Recognition of azurin by an antibody Fv

Azurin from Methylobacillus flagellatus presents a site where methionine and phenylalanine side chains lie among small residues, acidic groups and exposed backbone. A binder must cover the nonpolar surface without stripping water from polar groups that it cannot pair.

Target sequence: ASNCEVNVSAGDSMAFNTRSIDIPKSCKEFTVNFAHTGTASKAGMGHNWVLARSADVNDLAKAGVEAGIDKNFIPPNDPRVLAYTPLVGGGEKTSVTFKPSILKDGESYSFYCSFAFHSFMMRGTVKLVD

Starting Fv: VH: QVQLQESGPGLVKPSETLSLTCTVSGFSVSNHFLHWVRQAPGKGLEWLGVILNGRIAIYNTPFTSRLTISVDTSKNQFSLKLSSVTAADTAVYYCAREYDLHLLHWGQGTLVTVSS VL: EIVLTQSPDFQSVTPKEKVTITCRASQSFKHYLHWYQQKPDQSPKLLIKHVSTLESGIPSRFSGSGSGTDFTLTINSLEAEDAATYYCQQAVEITPTFGQGTKLEIK

All structures and outcomes here were computed rather than measured, and real binding may differ. H: and L: mark the binder's heavy and light chains, each numbered sequentially, and residues without a prefix belong to azurin.

1. L:V92→Y, in CDR-L3, was predicted to lower affinity relative to the starting design. The valine had rested against E66, whereas the tyrosine variant could not be placed reliably on azurin. The ring may have been too bulky, and the starting design remained the current lead.

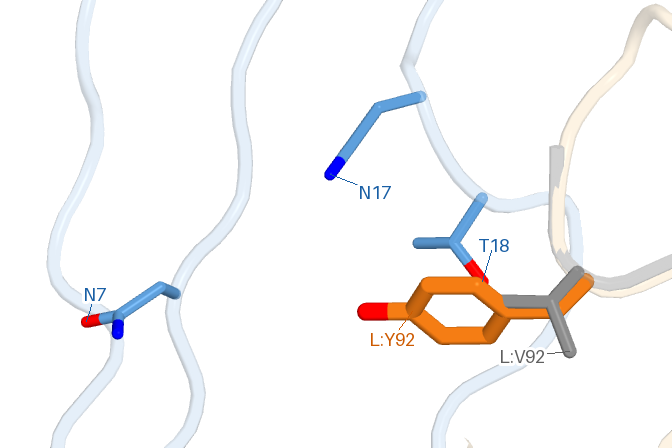
L:V92→Y with the old binder laid onto the new pose, showing the old side chain in gray, the new in orange, and azurin's N7, N17 and T18 in blue. Here and below, any dashes link polar atoms that lie close in one sampled model; the text follows the consensus of the predictions, so the two can differ.

2. The H:D100→F variant, in CDR-H3, was expected to bind more tightly than the current lead, and replaced it. Aspartate had touched A43, and phenylalanine reached both A43 and G44. Elsewhere, H:Y99 lost its contact with G44, and L:K30 and L:H31 lost their hydrogen bonds with E66. Removing a carboxylate that had no evident partner may have outweighed these losses.

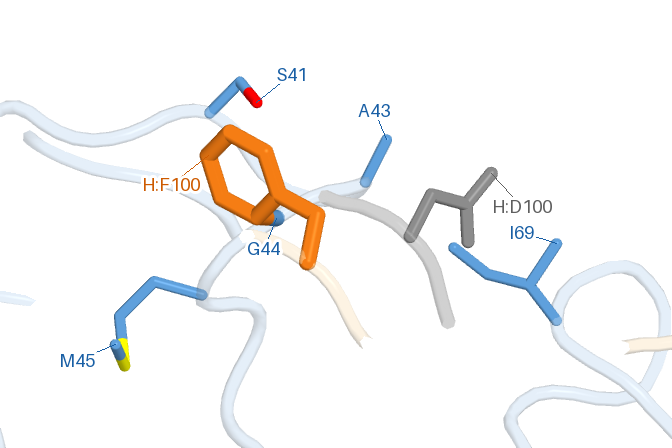
H:D100→F with azurin's S41, A43, G44, M45 and I69.

3. With L:V92→Y included, this time alongside H:F100, the binder was predicted to fall far short of the current lead. Valine now only grazed V65, E66 and F117, yet tyrosine again left the binding mode uncertain. A lightly engaged position may still have little room to spare.

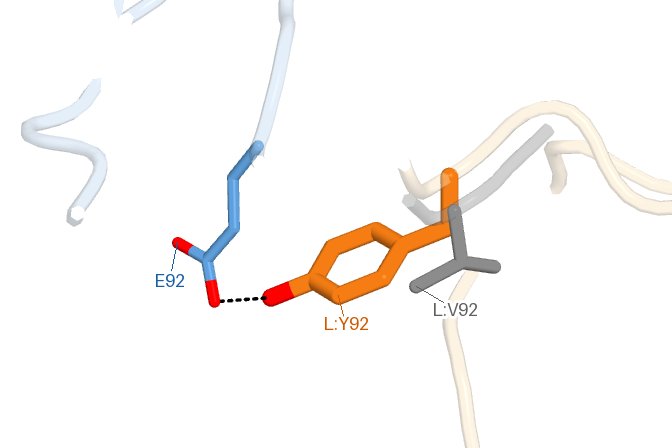
L:V92→Y with azurin's E92, the old binder laid onto the new pose.

4. With the current lead as the baseline, L:H31→K in CDR-L1 sharply lowered computed affinity. Histidine had lain at the fringe of E66, A67 and G68, and no dependable complex emerged with lysine. A positive charge near E66 might have seemed attractive, and such slight contacts did not explain the loss.

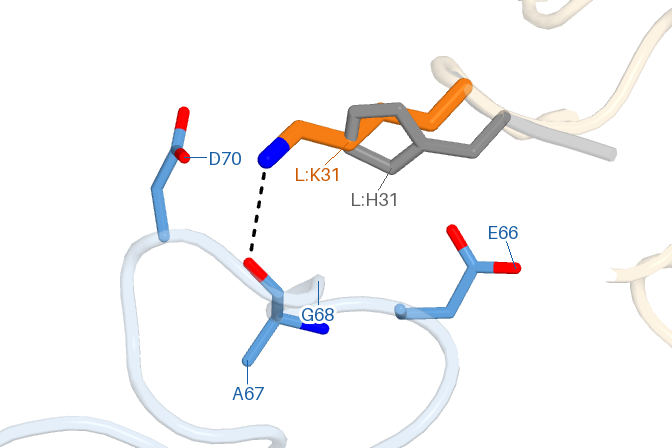
L:H31→K with azurin's E66, A67, G68 and D70.

5. L:I94→N, in CDR-L3, brought a steep predicted decline from the current lead. Isoleucine had lain against F117 and F120, while the asparagine variant had no well-defined placement. An amide is costly to dehydrate and was probably a poor partner for these rings.

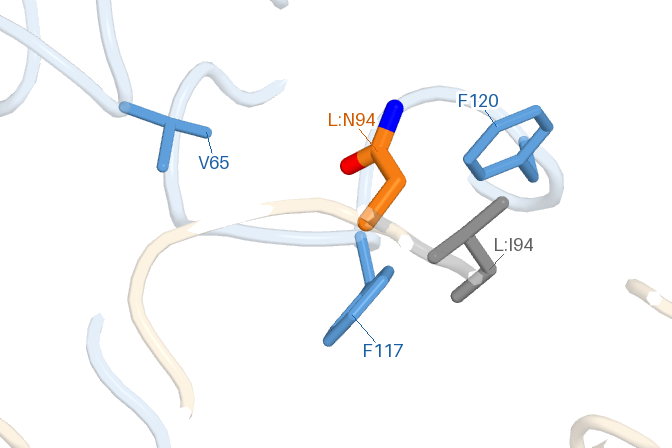
L:I94→N with azurin's V65, F117 and F120.

6. The H:F33→D variant, in CDR-H1, was expected to bind far more weakly than the current lead. Phenylalanine had spanned M14 and F117, but aspartate's contacts could not be assigned. The change likely both removed nonpolar packing and brought a charge into surroundings unable to solvate it.

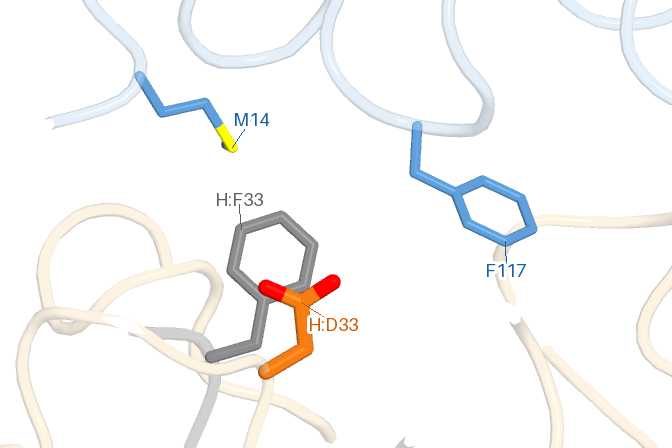
H:F33→D with azurin's M14 and F117.

7. Carrying H:N53→L in CDR-H2, the binder was predicted to underperform the current lead by a wide margin. Asparagine had touched M14 and hydrogen-bonded to the backbone of S13. Leucine, which gave no trustworthy arrangement, is similar in size but lacks the amide, suggesting that the polar contact mattered.

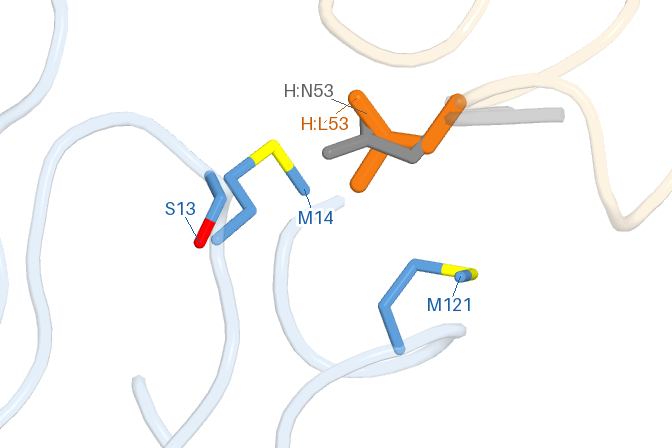
H:N53→L with azurin's S13, M14 and M121.

8. Relative to the current lead, L:I94→Q greatly reduced modelled affinity. Isoleucine's fit against F117 and F120 gave way to an unresolved interface. Glutamine's extra methylene, compared with asparagine, apparently could not offset a polar end group.

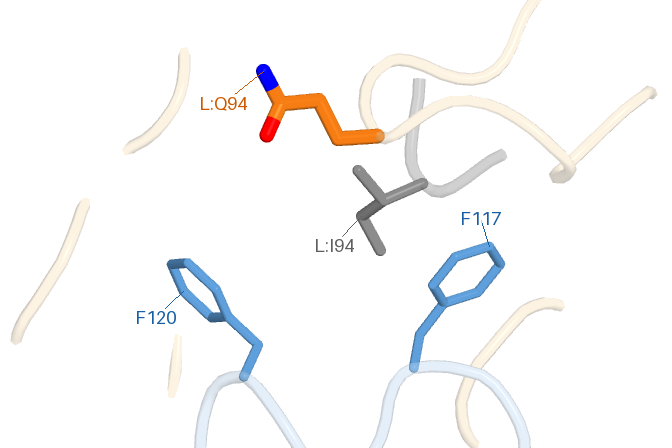
L:I94→Q with azurin's F117 and F120.

9. For L:Y32→F, in CDR-L1, the prediction was a decline from the current lead. Tyrosine had leaned on V65 and F73, and without its hydroxyl the binding geometry became uncertain. It had bonded to the backbone of I69 in the starting design, but the current lead lacked that bond, so the contacts offered only a hint of the cause.

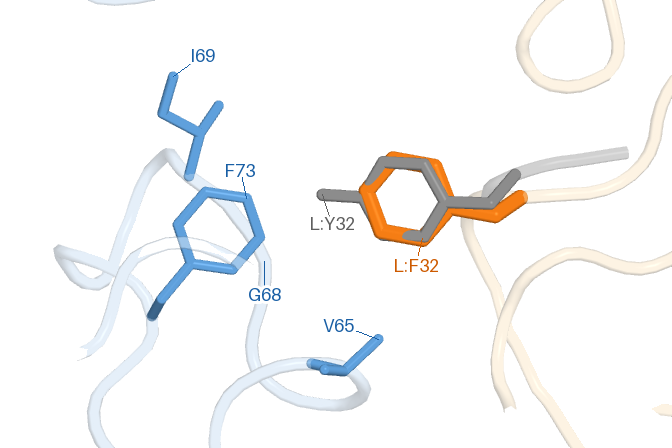
L:Y32→F with azurin's V65, G68, I69 and F73.

10. The H:R55→T variant, in CDR-H2, was expected to hold azurin much more weakly than the current lead did. Arginine had lain against M121, and the threonine variant found no convincing orientation. A short, branched side chain may have been unable to reach the methionine.

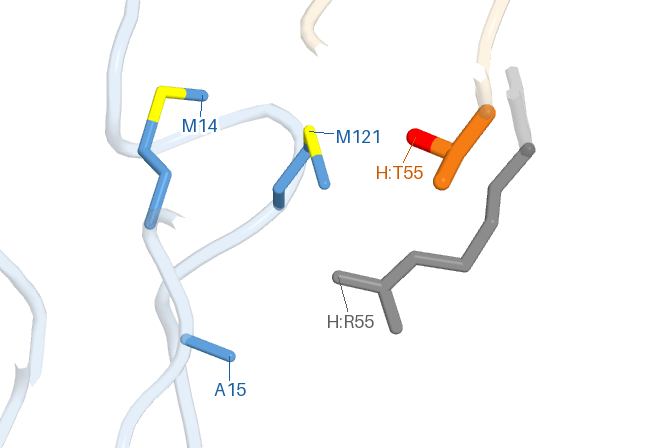
H:R55→T with azurin's M14, A15 and M121.

11. With L:E93→V in CDR-L3, the binder probably trailed the current lead in predicted affinity, and the change was not kept. Both side chains only brushed F117. H:Y99 regained its contact with G44, and L:K30 and L:H31 their hydrogen bonds with E66, so the contacts did not account for the likely decline.

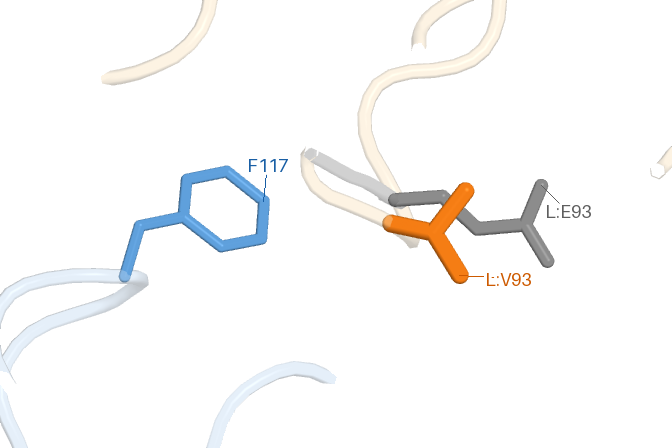
L:E93→V with azurin's F117.

12. Against the current lead, H:L101→S in CDR-H3 cut computed affinity severely. Leucine had covered A116 and F117, whereas serine left the complex poorly defined. Its small polar side chain presumably could not replace that nonpolar surface.

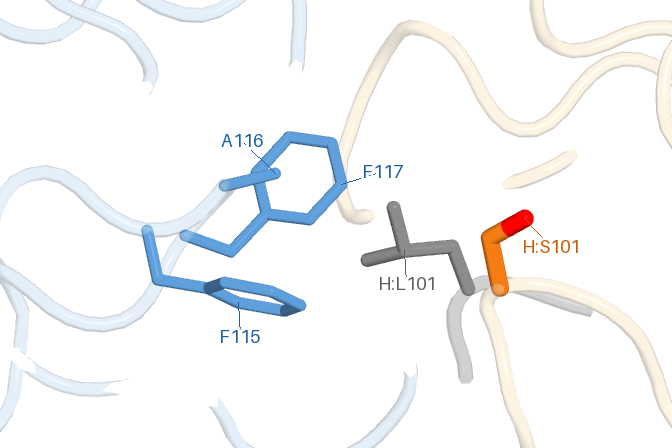
H:L101→S with azurin's F115, A116 and F117.

13. L:I94→F produced a large predicted drop from the current lead. Isoleucine's partners, F117 and F120, might have suited another ring, but no reliable fit was found. Hydrophobicity alone seemed insufficient here, with size and shape also counting.

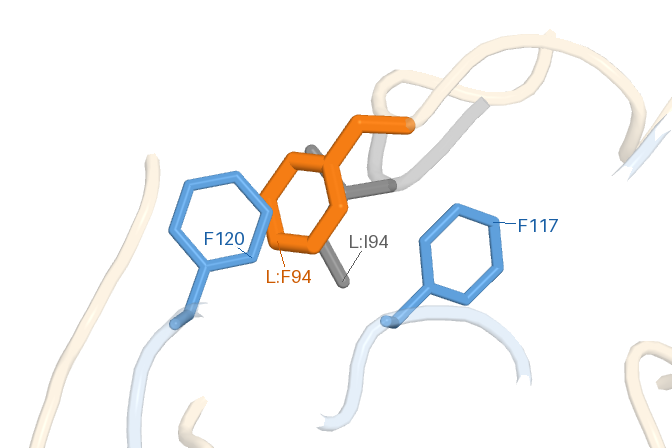
L:I94→F with azurin's F117 and F120.

14. The L:I94→R variant was expected to bind far less tightly than the current lead. Arginine can stack on aromatic rings, yet no credible arrangement replaced isoleucine's packing with F117 and F120. Together, the substitutions at this position pointed to a need for a compact aliphatic group.

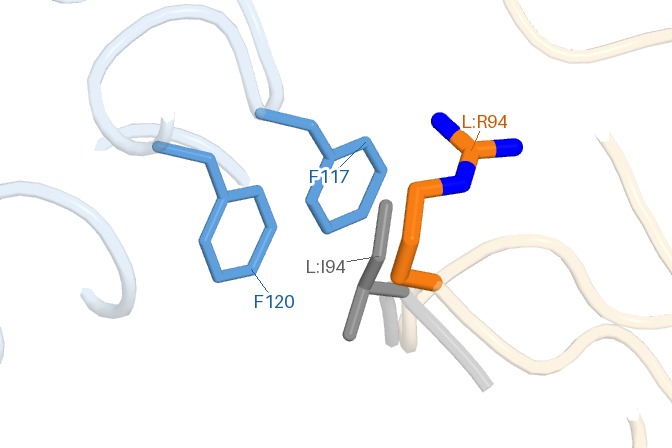
L:I94→R with azurin's F117 and F120.

15. Once L:A91→F was included in CDR-L3, the binder was predicted to lag far behind the current lead. Alanine had only just reached F117, and the larger residue left the Fv without a settled position. Crowding was a plausible cause.

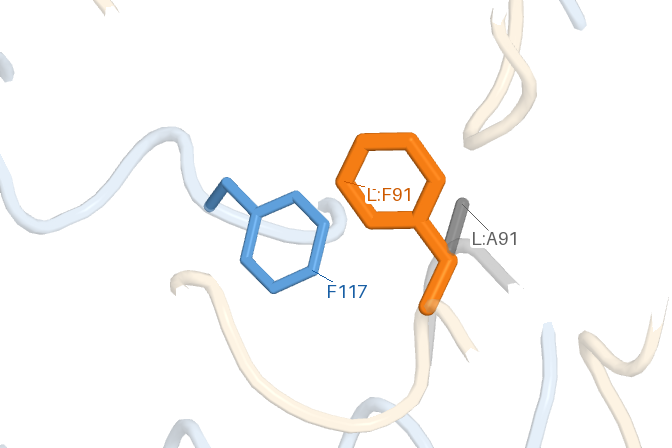
L:A91→F with azurin's F117.

16. With the current lead as the baseline, H:F100→G raised predicted affinity and was carried forward. Glycine scarcely met A43 and G44, which the ring had covered. However, H:Y99 returned to G44, and L:H31 and L:Y32 bonded to the backbones of E66 and I69, respectively. Like phenylalanine, glycine avoided the original charge, and its small size or flexibility may also have let the surrounding loops settle closer.

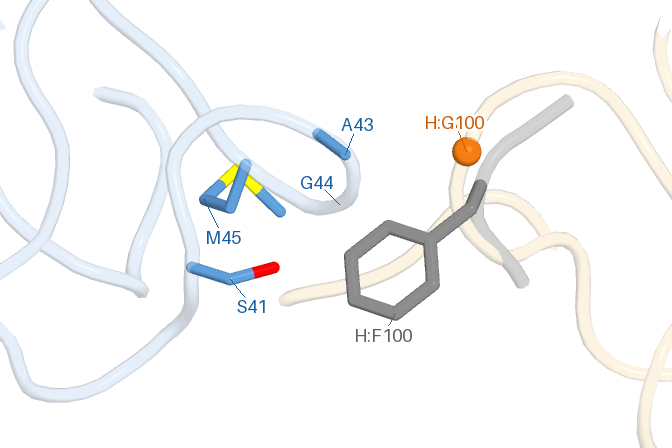
H:F100→G with azurin's S41, A43, G44 and M45.

17. The H:I56→L variant, in CDR-H2, was expected to bind more tightly than the current lead, and was kept. Isoleucine had contacted M121 in that lead, while leucine engaged both F120 and M121. Moving the branch point one carbon outward probably improved the fit without adding bulk.

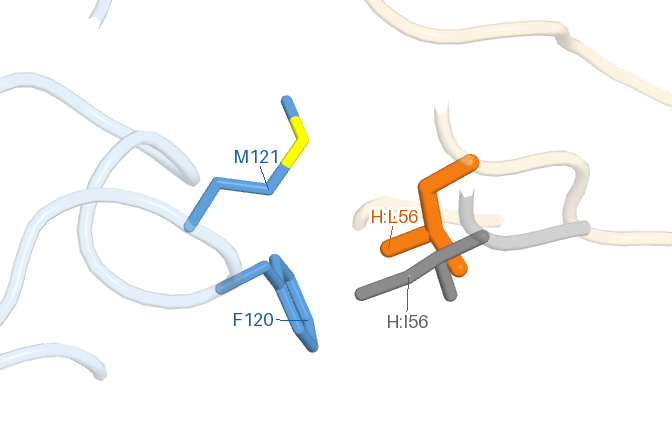
H:I56→L with azurin's F120 and M121.

The best design overall carried H:I56→L/H:D100→G. It was predicted to be far better than the starting Fv, with moderate confidence in the modelled interface.

Final Fv: VH: QVQLQESGPGLVKPSETLSLTCTVSGFSVSNHFLHWVRQAPGKGLEWLGVILNGRLAIYNTPFTSRLTISVDTSKNQFSLKLSSVTAADTAVYYCAREYGLHLLHWGQGTLVTVSS VL: EIVLTQSPDFQSVTPKEKVTITCRASQSFKHYLHWYQQKPDQSPKLLIKHVSTLESGIPSRFSGSGSGTDFTLTINSLEAEDAATYYCQQAVEITPTFGQGTKLEIK

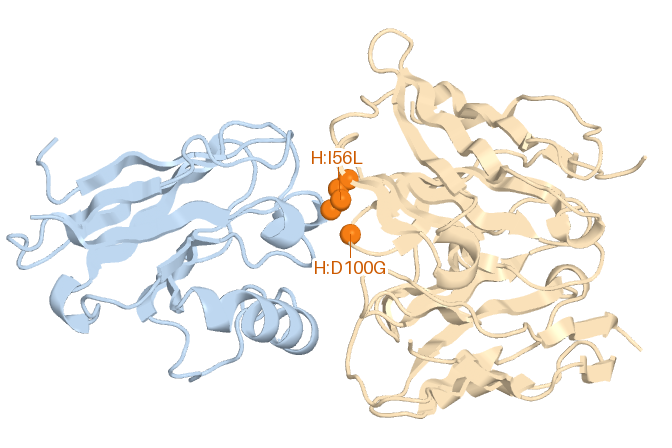
The final complex, with azurin in pale blue, the binder in pale orange and the changes H:I56→L/H:D100→G as orange spheres.

For this site, the predictions favored closely fitted nonpolar side chains around M14, F117, F120 and M121. An aromatic ring at H:33 spanned M14 and F117, leucine at H:101 covered F73, A116 and F117, isoleucine at L:94 met F117 and F120, and leucine at H:56 met F120 and M121.

Around that core, they favored residues combining packing with hydrogen bonds to azurin's backbone. In the final model H:N53 bonded to D12, H:R55 to S13 and M14, and L:Y32 to I69. At H:100, opposite A43 and G44, glycine was preferred to phenylalanine, and both to aspartate.

The predictions argued against polar or charged replacements in the core, against aromatic rings at L:91, L:92 and L:94, and against lysine at L:31 despite the nearby E66.